The target is a stress responsive A/B barrel domain-containing protein from Verticillium, possibly a single domain of it. The binding site lies mostly on helices, with contributions from neighbouring strands and loops. The binder is a nanobody, whose CDR loops and framework both meet this surface. None of the designs has been made or assayed, so all structures and binding effects are computed.

Target sequence: MTINRITLFKIAKDEDRATLLGFYKTMQQTALKDGKPYILGVKAGVAAPNPRDQGYTVAVQSTFASTEDMAFYDNECAGHAKLKAFVKTVHEGAMMVYFENALE

Starting nanobody: QVQLQESGGGLVQAGGSLRLSCAASGSTYILLFMGWYRQAPGKEREFVAGILRDGSTMYADSVKGRFTISRDNDTVYLQMNSLKPEDTAVYYCAALVDDDDWWSPGKVYWGQGTQVTVSS

Modelled complex:
Amino acid sequence: MTINRITLFKIAKDEDRATLLGFYKTMQQTALKDGKPYILGVKAGVAAPNPRDQGYTVAVQSTFASTEDMAFYDNECAGHAKLKAFVKTVHEGAMMVYFENALE
Amino acid sequence: QVQLQESGGGLVQAGGSLRLSCAASGSTYILLFMGWYRQAPGKEREFVAGILRDGSTMYADSVKGRFTISRDNDTVYLQMNSLKPEDTAVYYCAALVDDDDWWSPGKVYWGQGTQVTVSS
Repeated sequence: MTINRITLFKIAKDEDRATLLGFYKTMQQTALKDGKPYILGVKAGVAAPNPRDQGYTVAVQSTFASTEDMAFYDNECAGHAKLKAFVKTVHEGAMMVYFENALE
Repeated sequence: QVQLQESGGGLVQAGGSLRLSCAASGSTYILLFMGWYRQAPGKEREFVAGILRDGSTMYADSVKGRFTISRDNDTVYLQMNSLKPEDTAVYYCAALVDDDDWWSPGKVYWGQGTQVTVSS
């Protein structure tokens, strides 16, 4: 059962949001585990402003084959480490949840 | 408490090269990341290049293949080749303190900036 991951960031400047999206644009193809791509999907965009957005300005949806692959993404993936270092210099808050689809 | 001093900026003709350096000093610190941002007049500051503690490098698309970042302890260098007028900006060194929590906002120190001007 695939793992669905939602990540949200509060990033105030347009250029910083564009740079973060640039990291995500190539993440699926350049993030490697044992020399092979392992991320099943990555979608990201600038959040459309709305009253319930709570200040989040970038949203990311990613999918993994297992919690083990997601743990590799967080703890060992060189591509993700670069993204994390950049985003930590510009974000004002972040959140992440992950889940298996409970609706079939 | 961390101080960053940039050097190496200046005026250069298009196609030329410059090498920027940034030395970090302070009483105590552990740096996860050091890097370069730039700001042209009337524009927002933008990421250029960065290097992590383990030596991994990252680059903005606009500079890939032309700029090379390197690090020796707490000094970071940016070799800028094939410079274009569009690279004209104030270049700022940035250092990110390692606080073991990437989910929280980072503590980032900034240098005073060094001017790079590329004439056509």

Residues are numbered sequentially along each chain, without an antibody numbering scheme. Every substitution is in the binder, and each variant is compared with its parent, the best design up to that point.

The first variant has glycine in place of Ser104, a CDR3 residue whose backbone hydrogen-bonds to the target's Lys88 and His91. With glycine introduced, predicted affinity falls sharply, and no reliable bound arrangement emerges. Glycine can make the same backbone bonds, but its flexibility may leave the loop less well set up to form them.

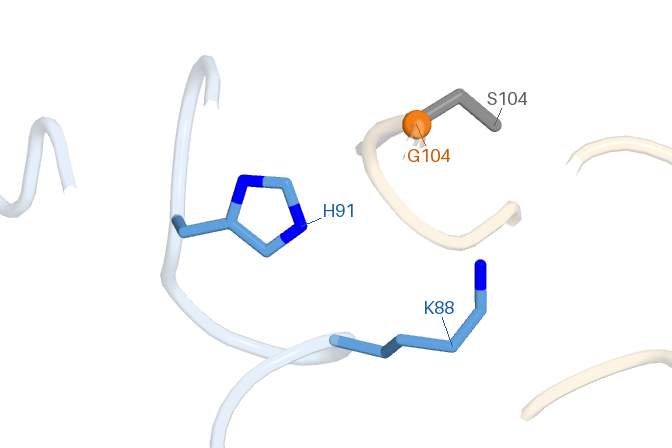
Glycine in place of Ser104 near the target's Lys88 and His91, with the old side chain gray, the new one orange and target residues blue, as in all close-ups. These views use one predicted model apiece and draw its polar contacts as dashes; some don't hold up in repeat predictions, and the text doesn't count them.

Also in CDR3, tryptophan in place of Asp99 changes a residue that forms a salt bridge with the target's Lys88. This variant's modelled grip is far looser than the parent's, and its position on the target is uncertain. A neutral indole cannot supply the negative charge that pairs with lysine, which probably accounts for the loss.

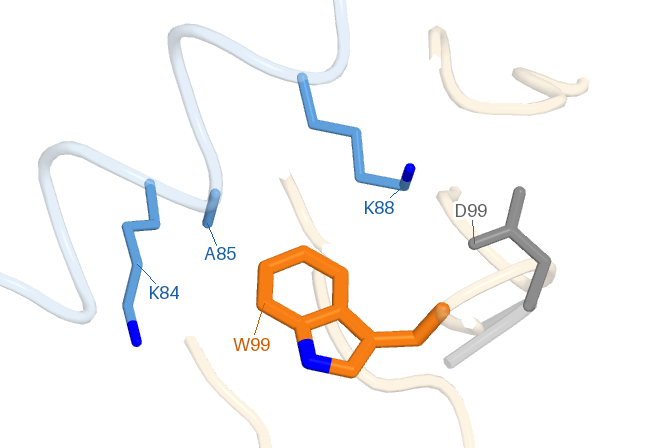
Tryptophan in place of Asp99, with the target's Lys84, Ala85 and Lys88.

In CDR2, asparagine in place of Leu52 alters a side chain resting against the target's helical Ala81 and Ala85. The substitution appears to impair predicted binding severely, leaving no dependable model of the complex. Alanine methyl groups offer an amide no hydrogen-bonding partner, so the patch seems better suited to leucine.

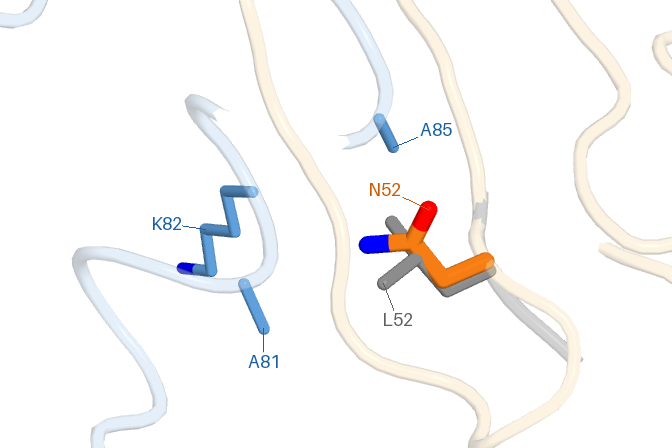
Asparagine in place of Leu52, overlaid on the parent's pose beside the target's Ala81, Lys82 and Ala85.

The next variant combines isoleucine in place of Leu96 with leucine in place of Gly106, both in CDR3. Leu96 lies against the target's Lys88 and Thr89, while Gly106 bonds to Lys88 backbone to backbone. Grafting the pair onto the parent greatly loosens its computed grip, and the binder cannot be placed with confidence. Altered branching at 96 or added bulk at 106 could crowd this close approach, but the pair does not separate them.

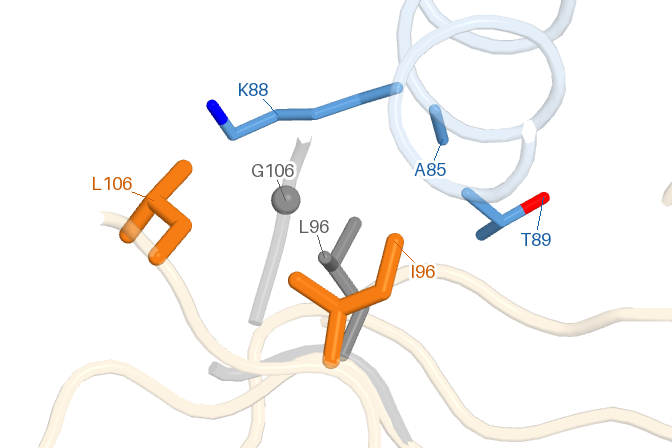
Isoleucine in place of Leu96 and leucine in place of Gly106, overlaid on the parent's pose near the target's Ala85, Lys88 and Thr89.

Another CDR3 pair puts tryptophan in place of Asp101, whose backbone bonds to the target's Lys88, and histidine in place of Pro105, which sits against the target's His91 and Glu92. The predicted direction for binding is steeply downward, with no trustworthy pose. Losing either the charge or the proline's rigidity might unsettle the loop.

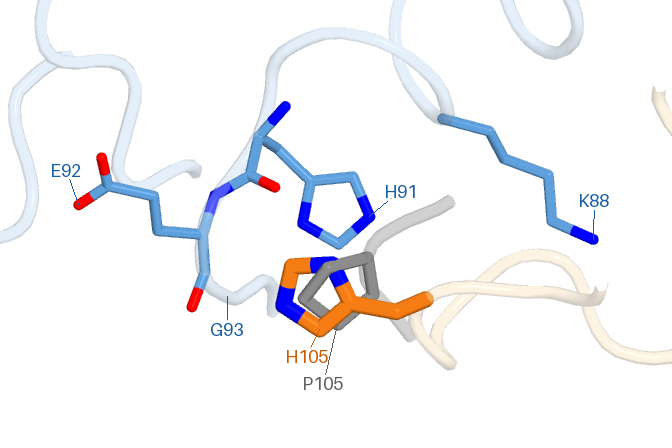
Histidine in place of Pro105, with the target's Lys88, His91, Glu92 and Gly93.

Serine in place of Ile30 changes a CDR1 residue that has no persistent contact with the target. With serine introduced, predicted affinity rises. Ser30 likewise stays clear of the target, although the binder's Leu96 now also reaches the target's Ala85. The benefit is presumably indirect, perhaps a small shift in how the loops sit. This variant becomes the parent.

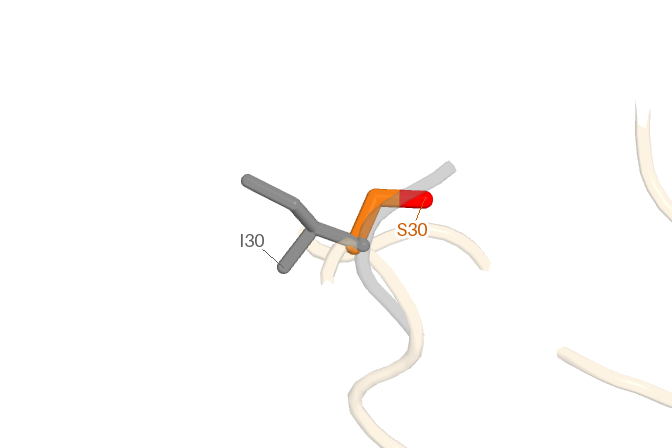
Serine in place of Ile30, with no target residue near enough to draw.

Glycine in place of Ser56 is then combined with serine in place of Leu96. Ser56, in CDR2, only grazes the target's Lys82, whereas Leu96 covers the target's Ala85, Lys88 and Thr89. The variant's expected grip is much looser than before, and no convincing complex is obtained. Removing leucine's nonpolar surface is the likelier cause, though a more flexible CDR2 may contribute.

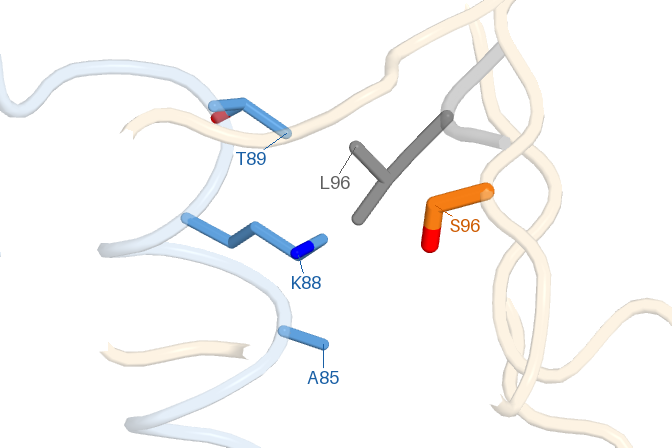
Serine in place of Leu96, with the target's Ala85, Lys88 and Thr89.

Phenylalanine in place of Met58 alters a CDR2 residue nestled against the target's Phe23 and Lys82. In the model, it appears to impair binding. The ring touches the same residues as methionine, so the contacts do not explain the decline.

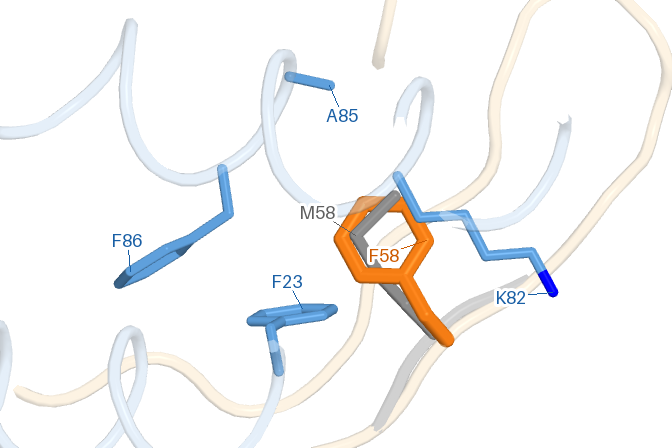
Phenylalanine in place of Met58, with the target's Phe23, Lys82, Ala85 and Phe86.

Tyrosine in place of Asp99 returns to the salt-bridge partner of the target's Lys88. Grafted onto the parent, it loosens the predicted grip considerably. Tyr99 makes no lasting contact, and the binder's Leu96 loses touch with the target's Thr89. As with tryptophan, an aromatic ring seems a poor exchange for the charge pair.

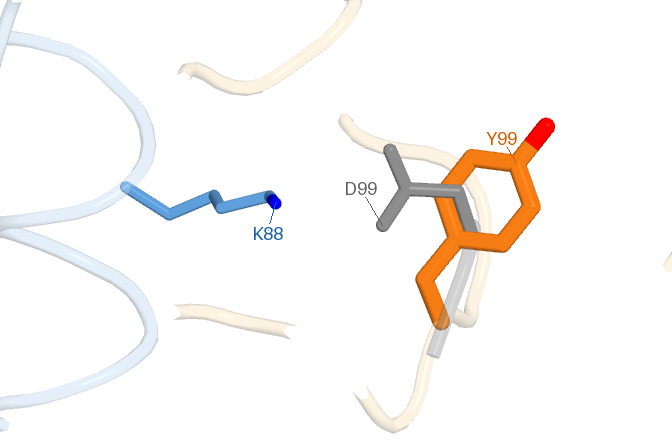
Tyrosine in place of Asp99, with the target's Lys88.

Isoleucine in place of Leu96 is next examined alone, at the position facing the target's Ala85, Lys88 and Thr89. Computed binding moves strongly downward, and the pose is unresolved. Since the two side chains share size and nonpolar character, shape probably matters: isoleucine branches closer to the backbone. This substitution could by itself account for the earlier result with leucine at 106.

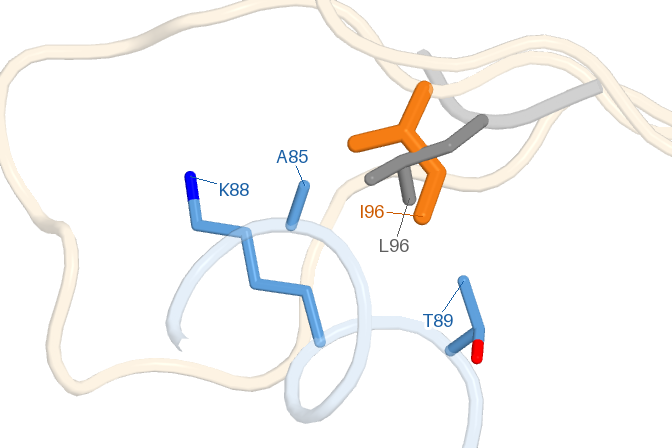
Isoleucine in place of Leu96, with the target's Ala85, Lys88 and Thr89.

Isoleucine in place of Leu96 then accompanies serine in place of Gly106, again changing the packing residue and the backbone partner of the target's Lys88. With both introduced, predicted affinity drops steeply, and the binder finds no well-defined position. Serine evidently does not rescue isoleucine, and its own effect remains unknown.

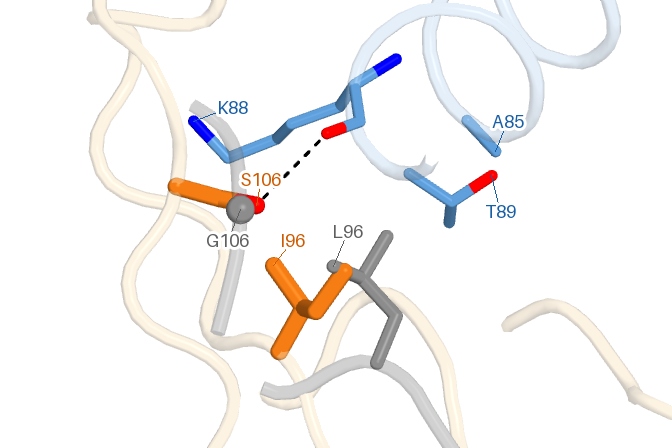
Isoleucine in place of Leu96 in the variant with serine at 106, beside the target's Ala85, Lys88 and Thr89.

The following variant has lysine in place of Leu32 and glutamate in place of Trp102. Leu32, in CDR1, has no regular target contact. In this parent, Trp102 of CDR3 leans on the target's Lys84, Ala85 and Lys88, and its backbone bonds to His91. The variant's modelled grip is tighter than before. Glu102 forms a salt bridge with the target's Lys84, despite lying near the like-charged Asp74, and the binder's Trp103 gains a backbone-to-backbone bond with the target's Ala94. Lys32 stays out of contact. The new charge pair is a plausible cause, but neither substitution is tested alone. Both are carried forward.

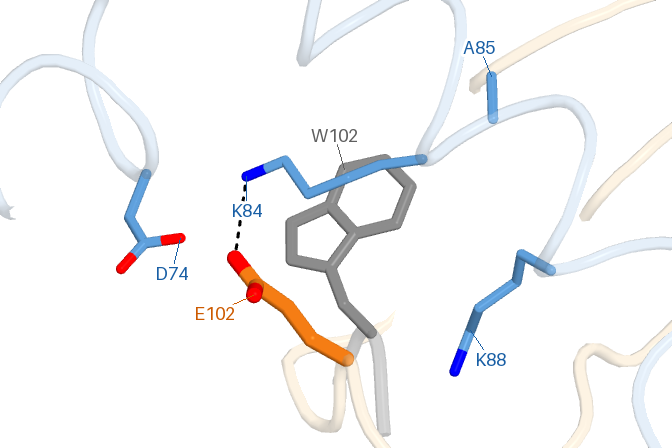
Glutamate in place of Trp102, with the target's Asp74, Lys84, Ala85 and Lys88.

Phenylalanine in place of Met58 is revisited in the new parent, where methionine still meets the target's Phe23 and Lys82. This time it appears to leave predicted binding essentially unaffected, and the ring again keeps those contacts. Its cost may depend on the rest of the binder, but it helps in neither setting, and methionine stays.

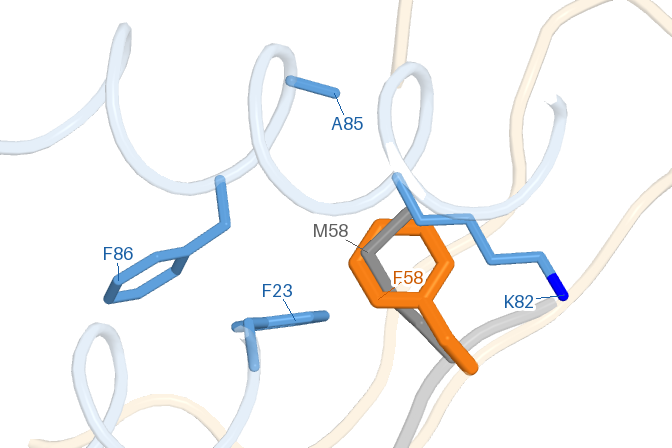
Phenylalanine in place of Met58 in the current parent, with the target's Phe23, Lys82, Ala85 and Phe86.

Threonine in place of Leu52 changes a side chain that now rests on the target's Ala81 and Lys82. This graft greatly loosens the computed grip. Thr52 merely brushes the target's Ala85. Elsewhere, the binder's Glu44 loses its packing against the target's Asp14 and Glu15, as does the binder's Pro105 against His91. Together with asparagine, this suggests that smaller, more polar residues cannot replace leucine on this helix.

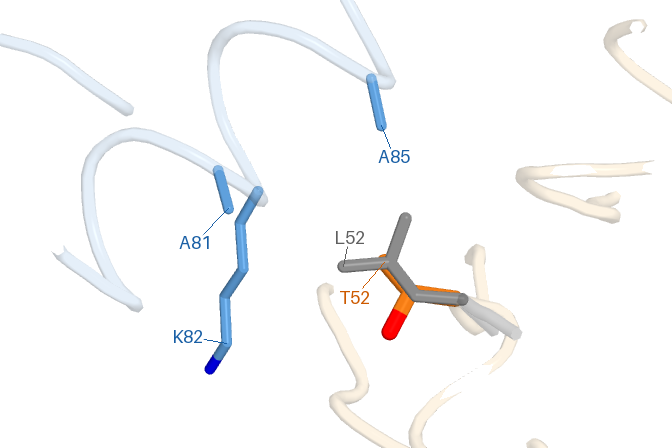
Threonine in place of Leu52, with the target's Ala81, Lys82 and Ala85.

In CDR1, methionine in place of Phe33 replaces a ring lying against the target's Ala85 and Thr89. The predicted direction for binding is upward. Met33 keeps only the Ala85 contact. The binder's Glu44 no longer packs against the target's Asp14, and its Trp103 gives up the backbone bond to Ala94 and contact with Met95. These losses do not explain the gain, although a flexible side chain may settle more easily against the helix. Methionine is retained in the new parent.

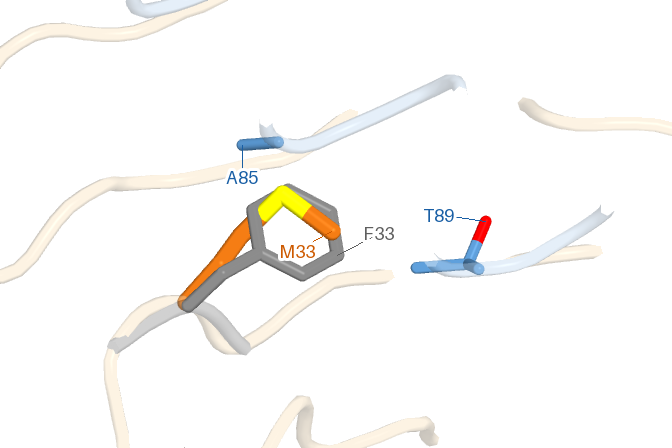
Methionine in place of Phe33, with the target's Ala85 and Thr89.

Proline in place of Thr57 alters a CDR2 residue whose backbone bonds to the target's Lys82. With proline introduced, predicted affinity holds about steady. The bond survives, and the framework's Phe47 gains contact with the target's Phe23. An interaction made through the backbone probably has little need of the threonine side chain. The parent is kept.

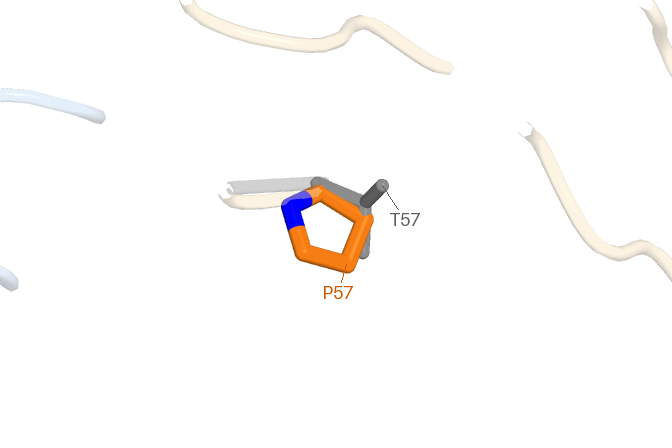
Proline in place of Thr57, with no target residue near enough to draw.

Leucine in place of Thr57 is then paired with glycine in place of Asp99, changing the backbone partner of the target's Lys82 and the charged partner of its Lys88. The variant's expected grip is far looser than the parent's. Leu57 preserves the backbone bond and the binder's Leu52 gains contact with the target's Ala85, but Gly99 makes no stable contact. Given the other variants at 99, the missing salt bridge is the likelier cause, though leucine is not tested separately.

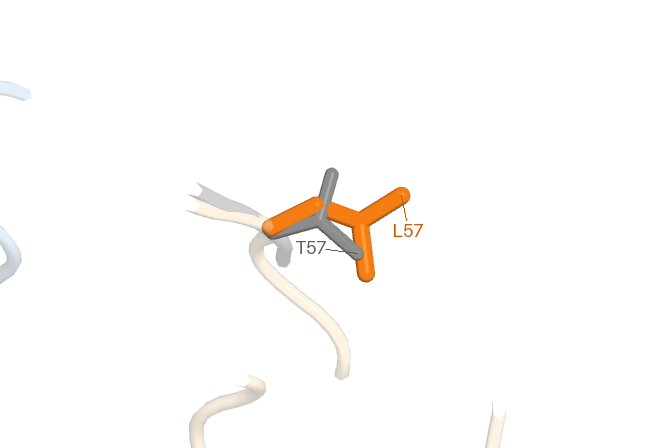
Leucine in place of Thr57, with no target residue near enough to draw.

Tyrosine in place of Asp101 changes a CDR3 residue that bonds through its backbone to the target's Lys88. The substitution appears to impair modelled binding. That bond persists and the binder's Ser104 gains a hydrogen bond to Lys88, so the contacts do not account for the result. Aspartate may help through general attraction to the nearby lysines, which would also fit the variant carrying tryptophan here.

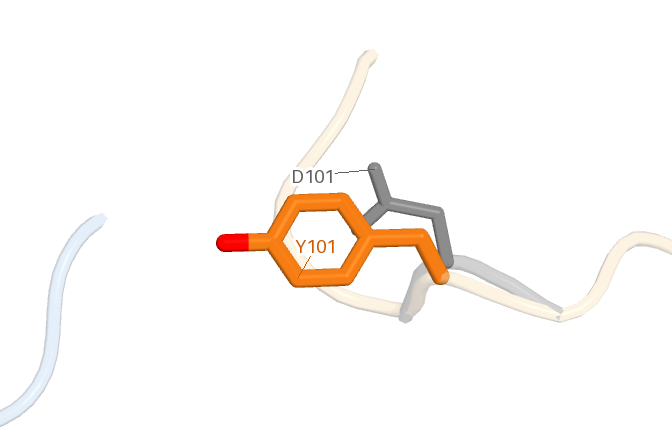
Tyrosine in place of Asp101, with no target residue near enough to draw.

The best design overall carries serine in place of Ile30, lysine in place of Leu32, methionine in place of Phe33 and glutamate in place of Trp102. It is predicted to bind far better than the starting nanobody, with a confidently modelled interface.

Final nanobody: QVQLQESGGGLVQAGGSLRLSCAASGSTYSLKMMGWYRQAPGKEREFVAGILRDGSTMYADSVKGRFTISRDNDTVYLQMNSLKPEDTAVYYCAALVDDDDEWSPGKVYWGQGTQVTVSS

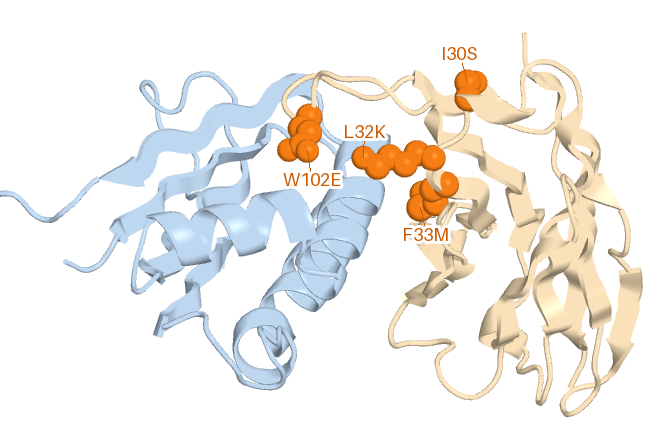
The final complex, with the target pale blue, the binder pale orange and side chains that differ from the start as orange spheres.

For this target, the predictions favor a binder built around the helix running from Ala81 to Thr89, with acidic CDR3 residues facing its lysines. The binder's Asp99 should pair with Lys88, Asp101 is best kept, and Glu102 suits Lys84, although its benefit is seen only alongside Lys32. The modelled helix also prefers leucine at binder positions 52 and 96, methionine over phenylalanine at 33, and Ser104 in the loop that bonds to Lys88 and His91. Met58 is at least as good as phenylalanine against the target's Phe23. Away from the interface, serine is preferred to isoleucine at 30, and position 57 tolerates proline.

The binder's Tyr37, Phe47, Trp103, Pro105 and Gly106 also contact the target, but none is varied alone. The predictions argue against uncharged residues at 99, aromatic rings at 101, small polar residues at 52, glycine at 104, and even the seemingly conservative isoleucine at 96.